# A nanobody against holo-[acyl-carrier-protein] synthase

The target was bacterial holo-[acyl-carrier-protein] synthase: MIVNVGLDMIEVARIRHALEDRAIGRRFRARVYTKKEIEYCEGKQQGKYESYAGRFAVKEAVMKALGRGWGSKVSWQEIEALPSPGGKPEIYLHNKTSAFARQLGIKHWSLSITHTESYAMAYVIALGD

The starting nanobody, numbered sequentially rather than by an antibody scheme: QVQLQESGGGLVQPGGSLRLSCAASGDISNIIHVGWYRQAPGHQRELVAVKVFRGGEQYTESVKGRFTISRDNARKMVYLQMNSLKPEDTAVYYCNAPKVDFSRPGPSLYDYWGQGTQVTVSS

This is the structural model for those sequences.
Amino acid sequence: MIVNVGLDMIEVARIRHALEDRAIGRRFRARVYTKKEIEYCEGKQQGKYESYAGRFAVKEAVMKALGRGWGSKVSWQEIEALPSPGGKPEIYLHNKTSAFARQLGIKHWSLSITHTESYAMAYVIALGD
Amino acid sequence: QVQLQESGGGLVQPGGSLRLSCAASGDISNIIHVGWYRQAPGHQRELVAVKVFRGGEQYTESVKGRFTISRDNARKMVYLQMNSLKPEDTAVYYCNAPKVDFSRPGPSLYDYWGQGTQVTVSS
């Protein structure tokens, strides 16, 4: 059963300029992304910023599907998008964000990420039994 | 909070020039770039030029060599010098500034937009 859906689109350049800014980039990276997400994105030979932008879009899409803004119940680093062994991106929720999703009856997530050089987009479906 | 105000639009003949201005007020800390976007009737808004706050300039292909974006830090102004204007440059031009906000539990990208200024290129 579909509990809710979320969609987000972000310009890759906005994420690139935030990450590359020598005054704010380290703090932005550390606050938005998990260590595993950073390791994945930084390990790419091509498309590093597209991958960062895609994960940013995933986190926004999940927050929208949960129906709450960022805060005490939903946190940036508690929404993690990592490749499965087959390379397909998957969503992992942690801590309070995971608990909130369970309260809404959410058991599984379906995720699609796409990007061009200019935009990243993420579409998420929150699924219950 | 940031407020953006565009000025300098108008009616101009093909081949003419205009200079758009974007004045910023309020707390401009953590703005990552300032961009000019344009939107013609029946079209999606498109990026025209970007001045990266601590970096260089970027332009969409159709305006390279004709438009120049620049910044006056002392006046909190960003300018778009538009030369060799063509009818396809006719649009409402918007100033945009994404800002990173660290004061909430996680960082957010807030978009600040001006209200737009009309540029009309016609013979």

Every structure and binding effect here was computed, not measured.

## V52A/P98L

We began with two binder residues: V52 in CDR2 rested against target H17, and P98 in CDR3 grazed target R14. Introducing V52A/P98L improved predicted binding, and this design became the template for further mutations. A52 kept the H17 contact, while L98 packed against R14. Leucine's longer reach may have helped, though we could not separate the two mutations.

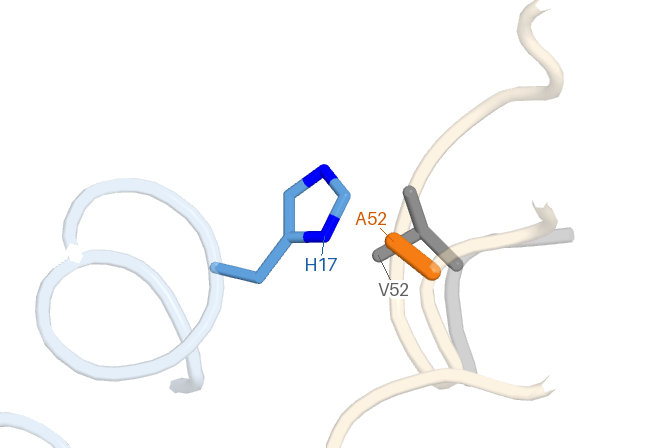
V52A beside target H17, with the old side chain gray, the new one orange and target residues blue. The close-ups each come from a single predicted structure, whose polar contacts are dashed; the text counts only contacts that most of the models share.

## F102S

Binder F102, in CDR3, lay against target I24, R27 and F28, with a backbone hydrogen bond to R31. Per the model, binding after F102S fell far below the template's. No reliable pose emerged. Serine presumably could not replace a large ring on this greasy helical patch.

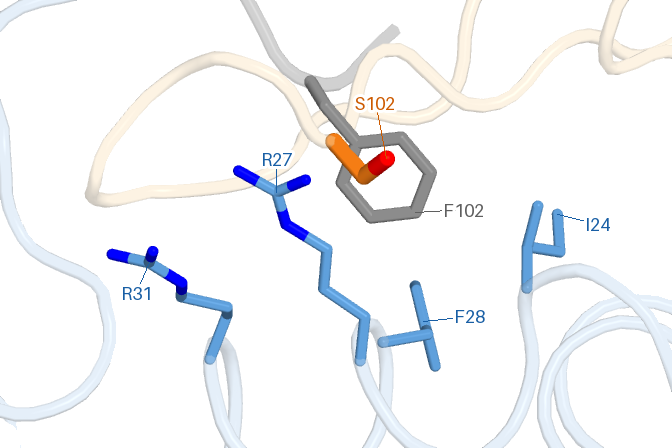
F102S with target I24, R27, F28 and R31.

## G106E/L109I

In CDR3, G106 brushed target V74 and W76, and L109 leaned on target F56. In the G106E/L109I variant, the predicted hold was much weaker. E106 hydrogen-bonded to target S75 and I109 added target F28, but binder R104, P105 and P107 each lost a contact. Losing a flexible glycine or adding a β-branched residue may have distorted the loop.

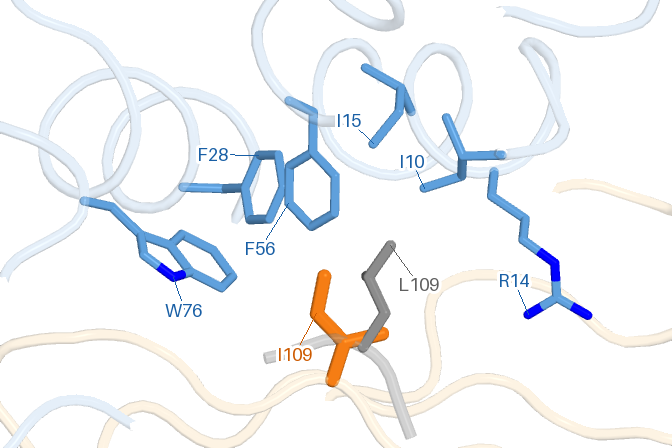
L109I near target F28, F56 and W76.

## R54N/L109I

Here L109I, at the contact with target F56, came with a CDR2 mutation. Binder R54 touched target R22 and formed a salt bridge with D21. Predicted affinity for R54N/L109I worsened sharply. The model found no convincing pose. Isoleucine 109 was a suspect, having appeared twice, but never alone.

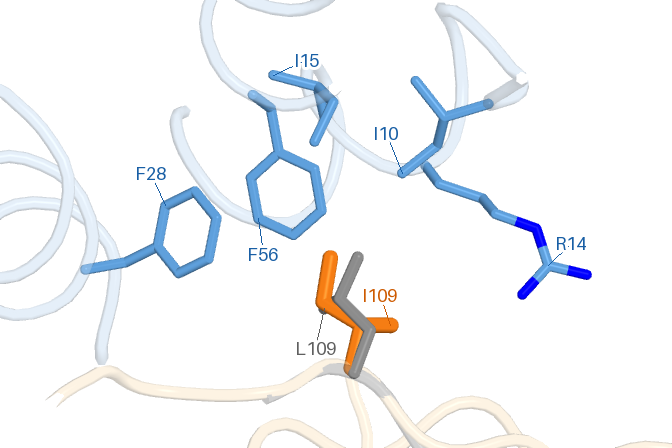
L109I near target F28 and F56.

## F102Y

F102Y added just a hydroxyl to the ring lying on target I24, R27 and F28. Given this mutation, the nanobody was expected to bind far worse. Y102 hydrogen-bonded to the target's F28 backbone and touched R27 and R31, but no longer packed on I24 or F28. Accommodating the hydroxyl apparently cost the ring its hydrophobic seat.

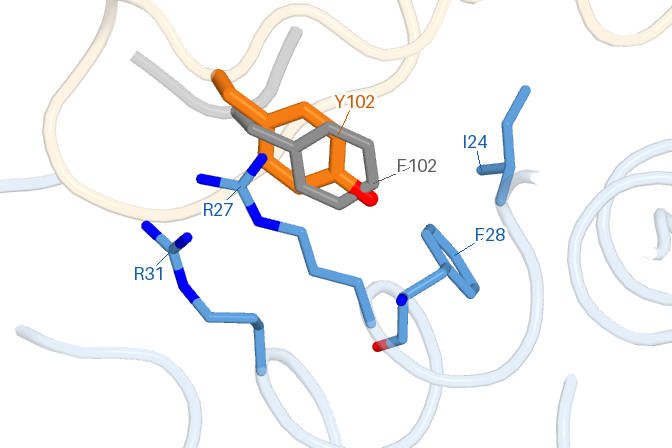
F102Y with target I24, R27, F28 and R31.

## I32Y/P105D

I32, in CDR1, nestled among target H17, A18, D21 and I24, while P105 in CDR3 touched target V74. When we assessed I32Y/P105D, it bound far less strongly than the template in the model. Its pose was uncertain. Tyrosine may have crowded its site, or aspartate may have suited the neighboring valine poorly.

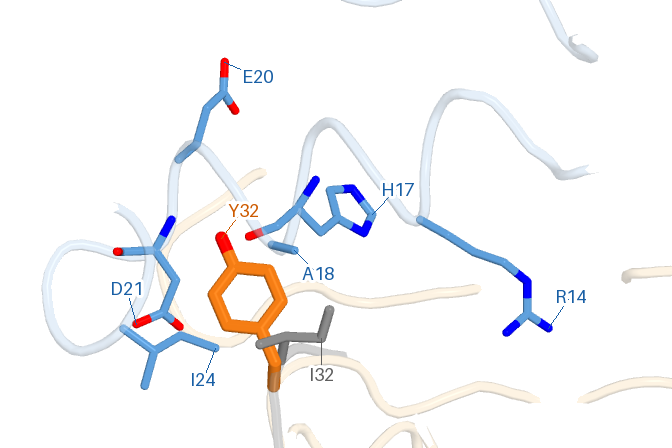
I32Y, laid onto the template's pose, among target H17, A18, D21 and I24.

## R54E/P105L

This design reversed the charge of R54, the partner of target D21, and replaced the proline on target V74. Introducing R54E/P105L brought a decline in predicted binding. E54 formed a salt bridge with target R22 instead, and L105 made a backbone hydrogen bond to target W76. Those bonds seemingly did not offset the losses, which included binder R104's contact with target S72.

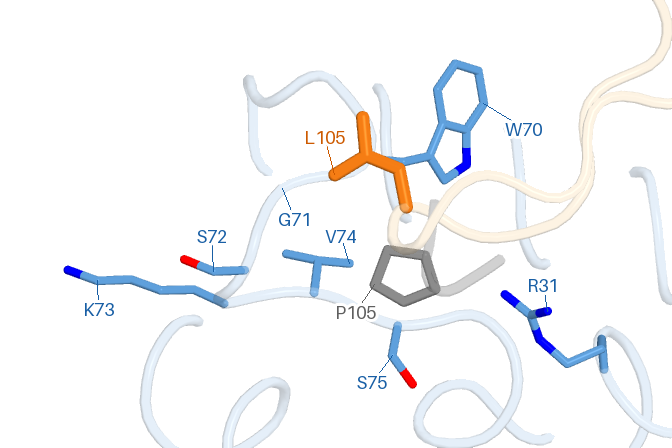
P105L near target S72, K73, V74 and S75.

## L98K/P105S

L98 packed against target R14, and P105 against target V74. Per the model, binding after L98K/P105S dropped steeply. We had no dependable pose, but lysine beside arginine could have been repulsive, and serine could have loosened the loop.

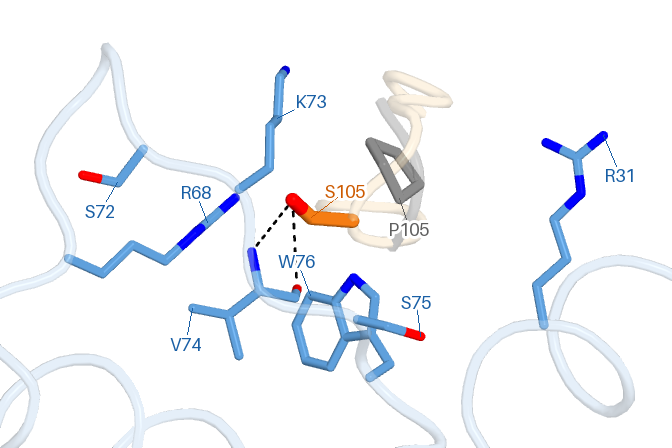
P105S near target K73, V74, S75 and W76.

## I32G

This mutation removed the side chain lodged among target H17, A18, D21 and I24. In the I32G variant, the computed grip was far weaker. No pose was trustworthy. With nothing else changed, this suggested that isoleucine was an anchor, although glycine's flexibility could also have mattered.

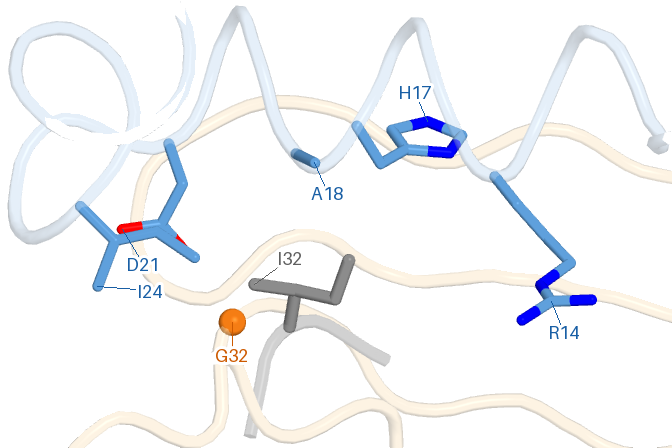
I32G among target H17, A18, D21 and I24.

## H33T/R54D

H33, in CDR1, packed against and hydrogen-bonded to target H17, while R54 paired with target D21. Predicted affinity for H33T/R54D was roughly maintained, and we kept the template. T33 still touched H17 and D54 touched target R22, but the hydrogen bond and salt bridge were gone, as was binder L109's contact with target F56. These interactions looked dispensable, unless the mutations compensated for each other.

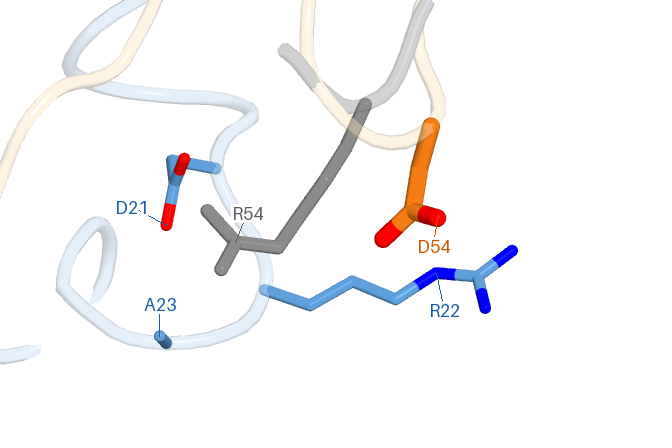
R54D near target D21, R22 and A23.

## I32P/L109V

We returned to I32, beside target A18 and I24, and L109, on target F56. Given I32P/L109V, the binder was likely to bind much worse. The model could not place it confidently. Proline may have bent CDR1, and valine may have been too short to reach F56.

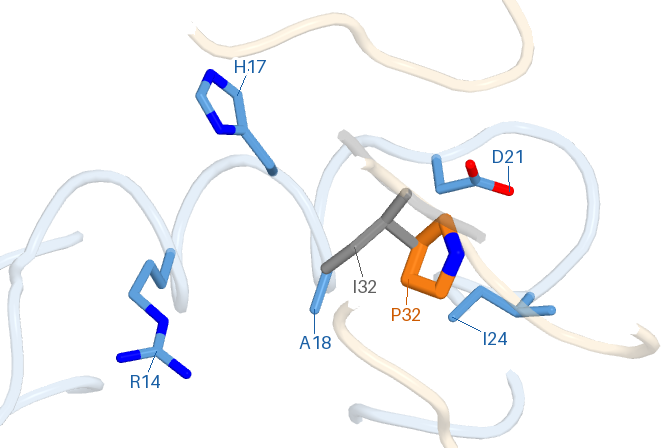
I32P among target H17, A18, D21 and I24.

## F53S

F53, in CDR2, had no consistent contact with the target. On assessment, F53S was predicted to bind more strongly, and it became the template. S53 hydrogen-bonded to target D21, while binder R54 lost its salt bridge there. A small hydroxyl probably suited this acidic loop residue better than an idle ring.

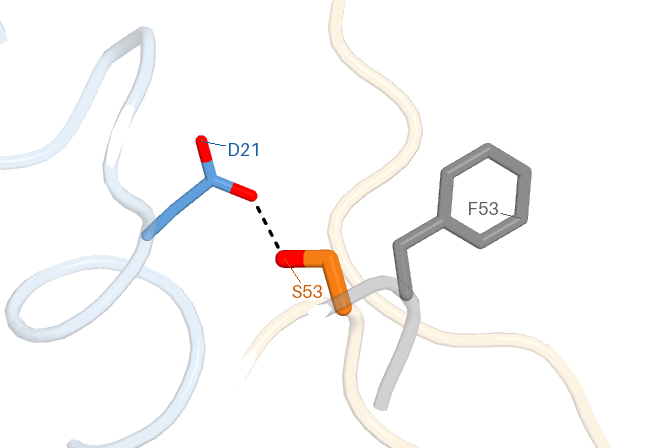
F53S beside target D21.

## I32D/F102M

I32 and F102 both touched target I24, and F102 also lay on R27, F28 and R31. Introducing I32D/F102M produced a large decline in predicted binding. No credible pose remained. Aspartate would have placed a negative charge near target D21, and methionine lacked the flat ring; either could have hurt.

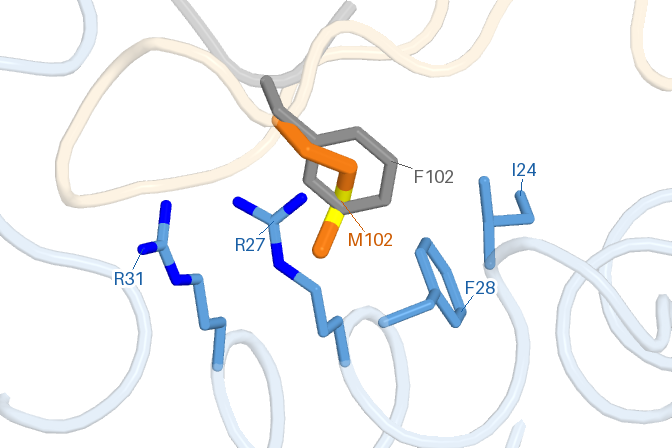
F102M with target I24, R27, F28 and R31.

## I32V/D111F

I32V trimmed the side chain beside target A18 and I24, while D111F replaced the CDR3 aspartate that formed a salt bridge with target R14. Per the model, binding after I32V/D111F moved far downward. The pose was unresolved. Losing the charge pair was a plausible cause, but so was looser packing by valine.

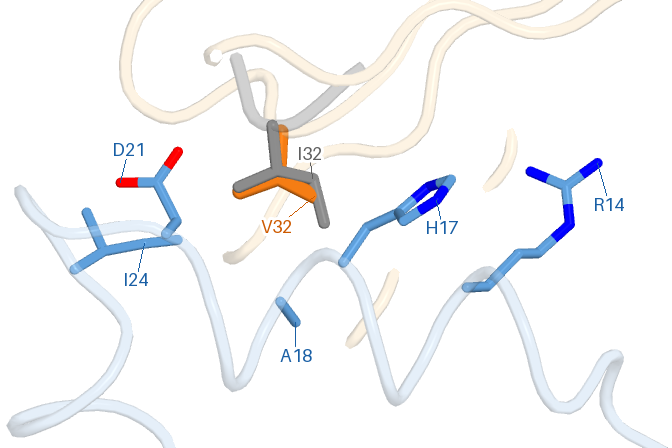
I32V among target H17, A18, D21 and I24.

## L98I

L98I shifted the branch point of the side chain resting on target R14. In this variant, the modelled hold was weaker. I98 still touched R14, though binder N30 lost target I24. Shape seemed to matter, but the contacts did not explain how.

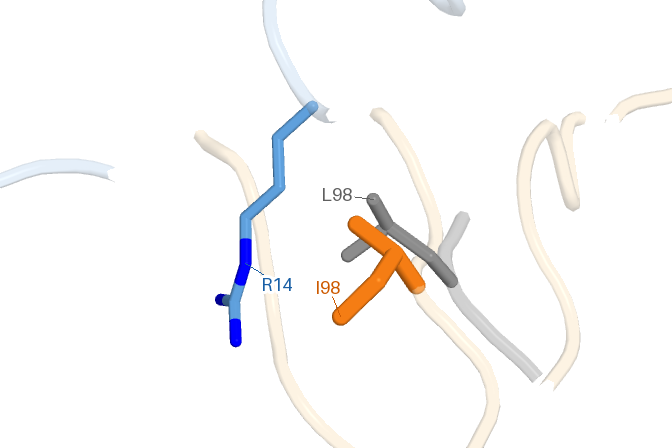
L98I beside target R14.

## P105Y/P107V

In CDR3, P105 touched target K73 and V74, with a backbone hydrogen bond to R31, and P107 sat on target F28, R31 and V32. Predicted affinity for P105Y/P107V improved, and both mutations were kept. Y105 spread along target S72 through S75 and made a backbone-to-backbone hydrogen bond with W76. V107 retained proline's partners and added target F56 and W76. Hydrogen bonding to the target's R31 passed to the backbone of binder S103. Broader packing probably helped, though neither mutation was tested alone.

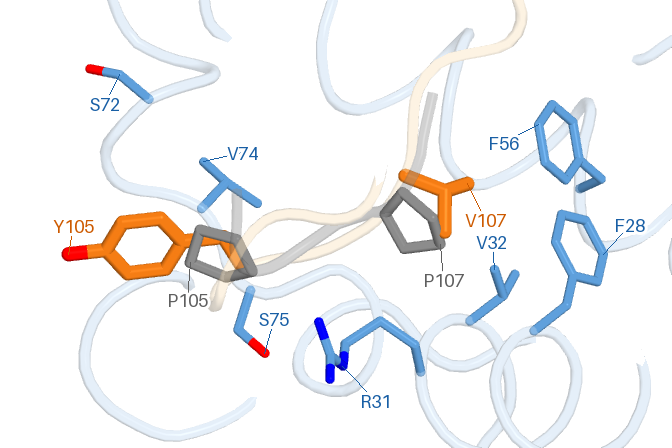
P105Y/P107V with target F28, R31, V32, F56, S72, V74 and S75.

## What the predictions favored

The best design carried V52A/F53S/P98L/P105Y/P107V. It had a confidently modelled interface and was predicted to bind far better than the starting nanobody.

Its sequence: QVQLQESGGGLVQPGGSLRLSCAASGDISNIIHVGWYRQAPGHQRELVAVKASRGGEQYTESVKGRFTISRDNARKMVYLQMNSLKPEDTAVYYCNALKVDFSRYGVSLYDYWGQGTQVTVSS

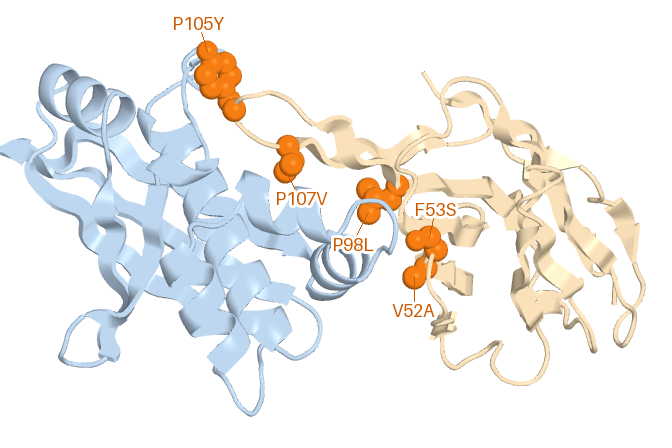
The final complex, with the target pale blue, the binder pale orange and side chains that differ from the start as orange spheres.

The predictions favored hydrophobic side chains of the right shape against the target's helices. The clearest cases were binder I32 among target H17, A18, D21 and I24, and binder F102 on target I24, R27, F28 and R31. Binder V100 also covered target I24 and F28. Tyrosine at 105 and valine at 107 together extended the interface across the target's S72–S75 loop, F56 and W76.

Target R14 was best served by leucine at binder position 98, with D111 supplying a salt bridge, and target D21 by a small hydrogen-bond donor at 53. Binder positions 33 and 54 appeared more negotiable.

The changes to avoid were stripping the side chain at 32, shrinking or hydroxylating the ring at 102, and β-branching at 98. Replacing G106, L109 or D111 also accompanied large predicted losses, though only in paired mutations. Above all, a new hydrogen bond or salt bridge did not reliably help when existing packing was lost.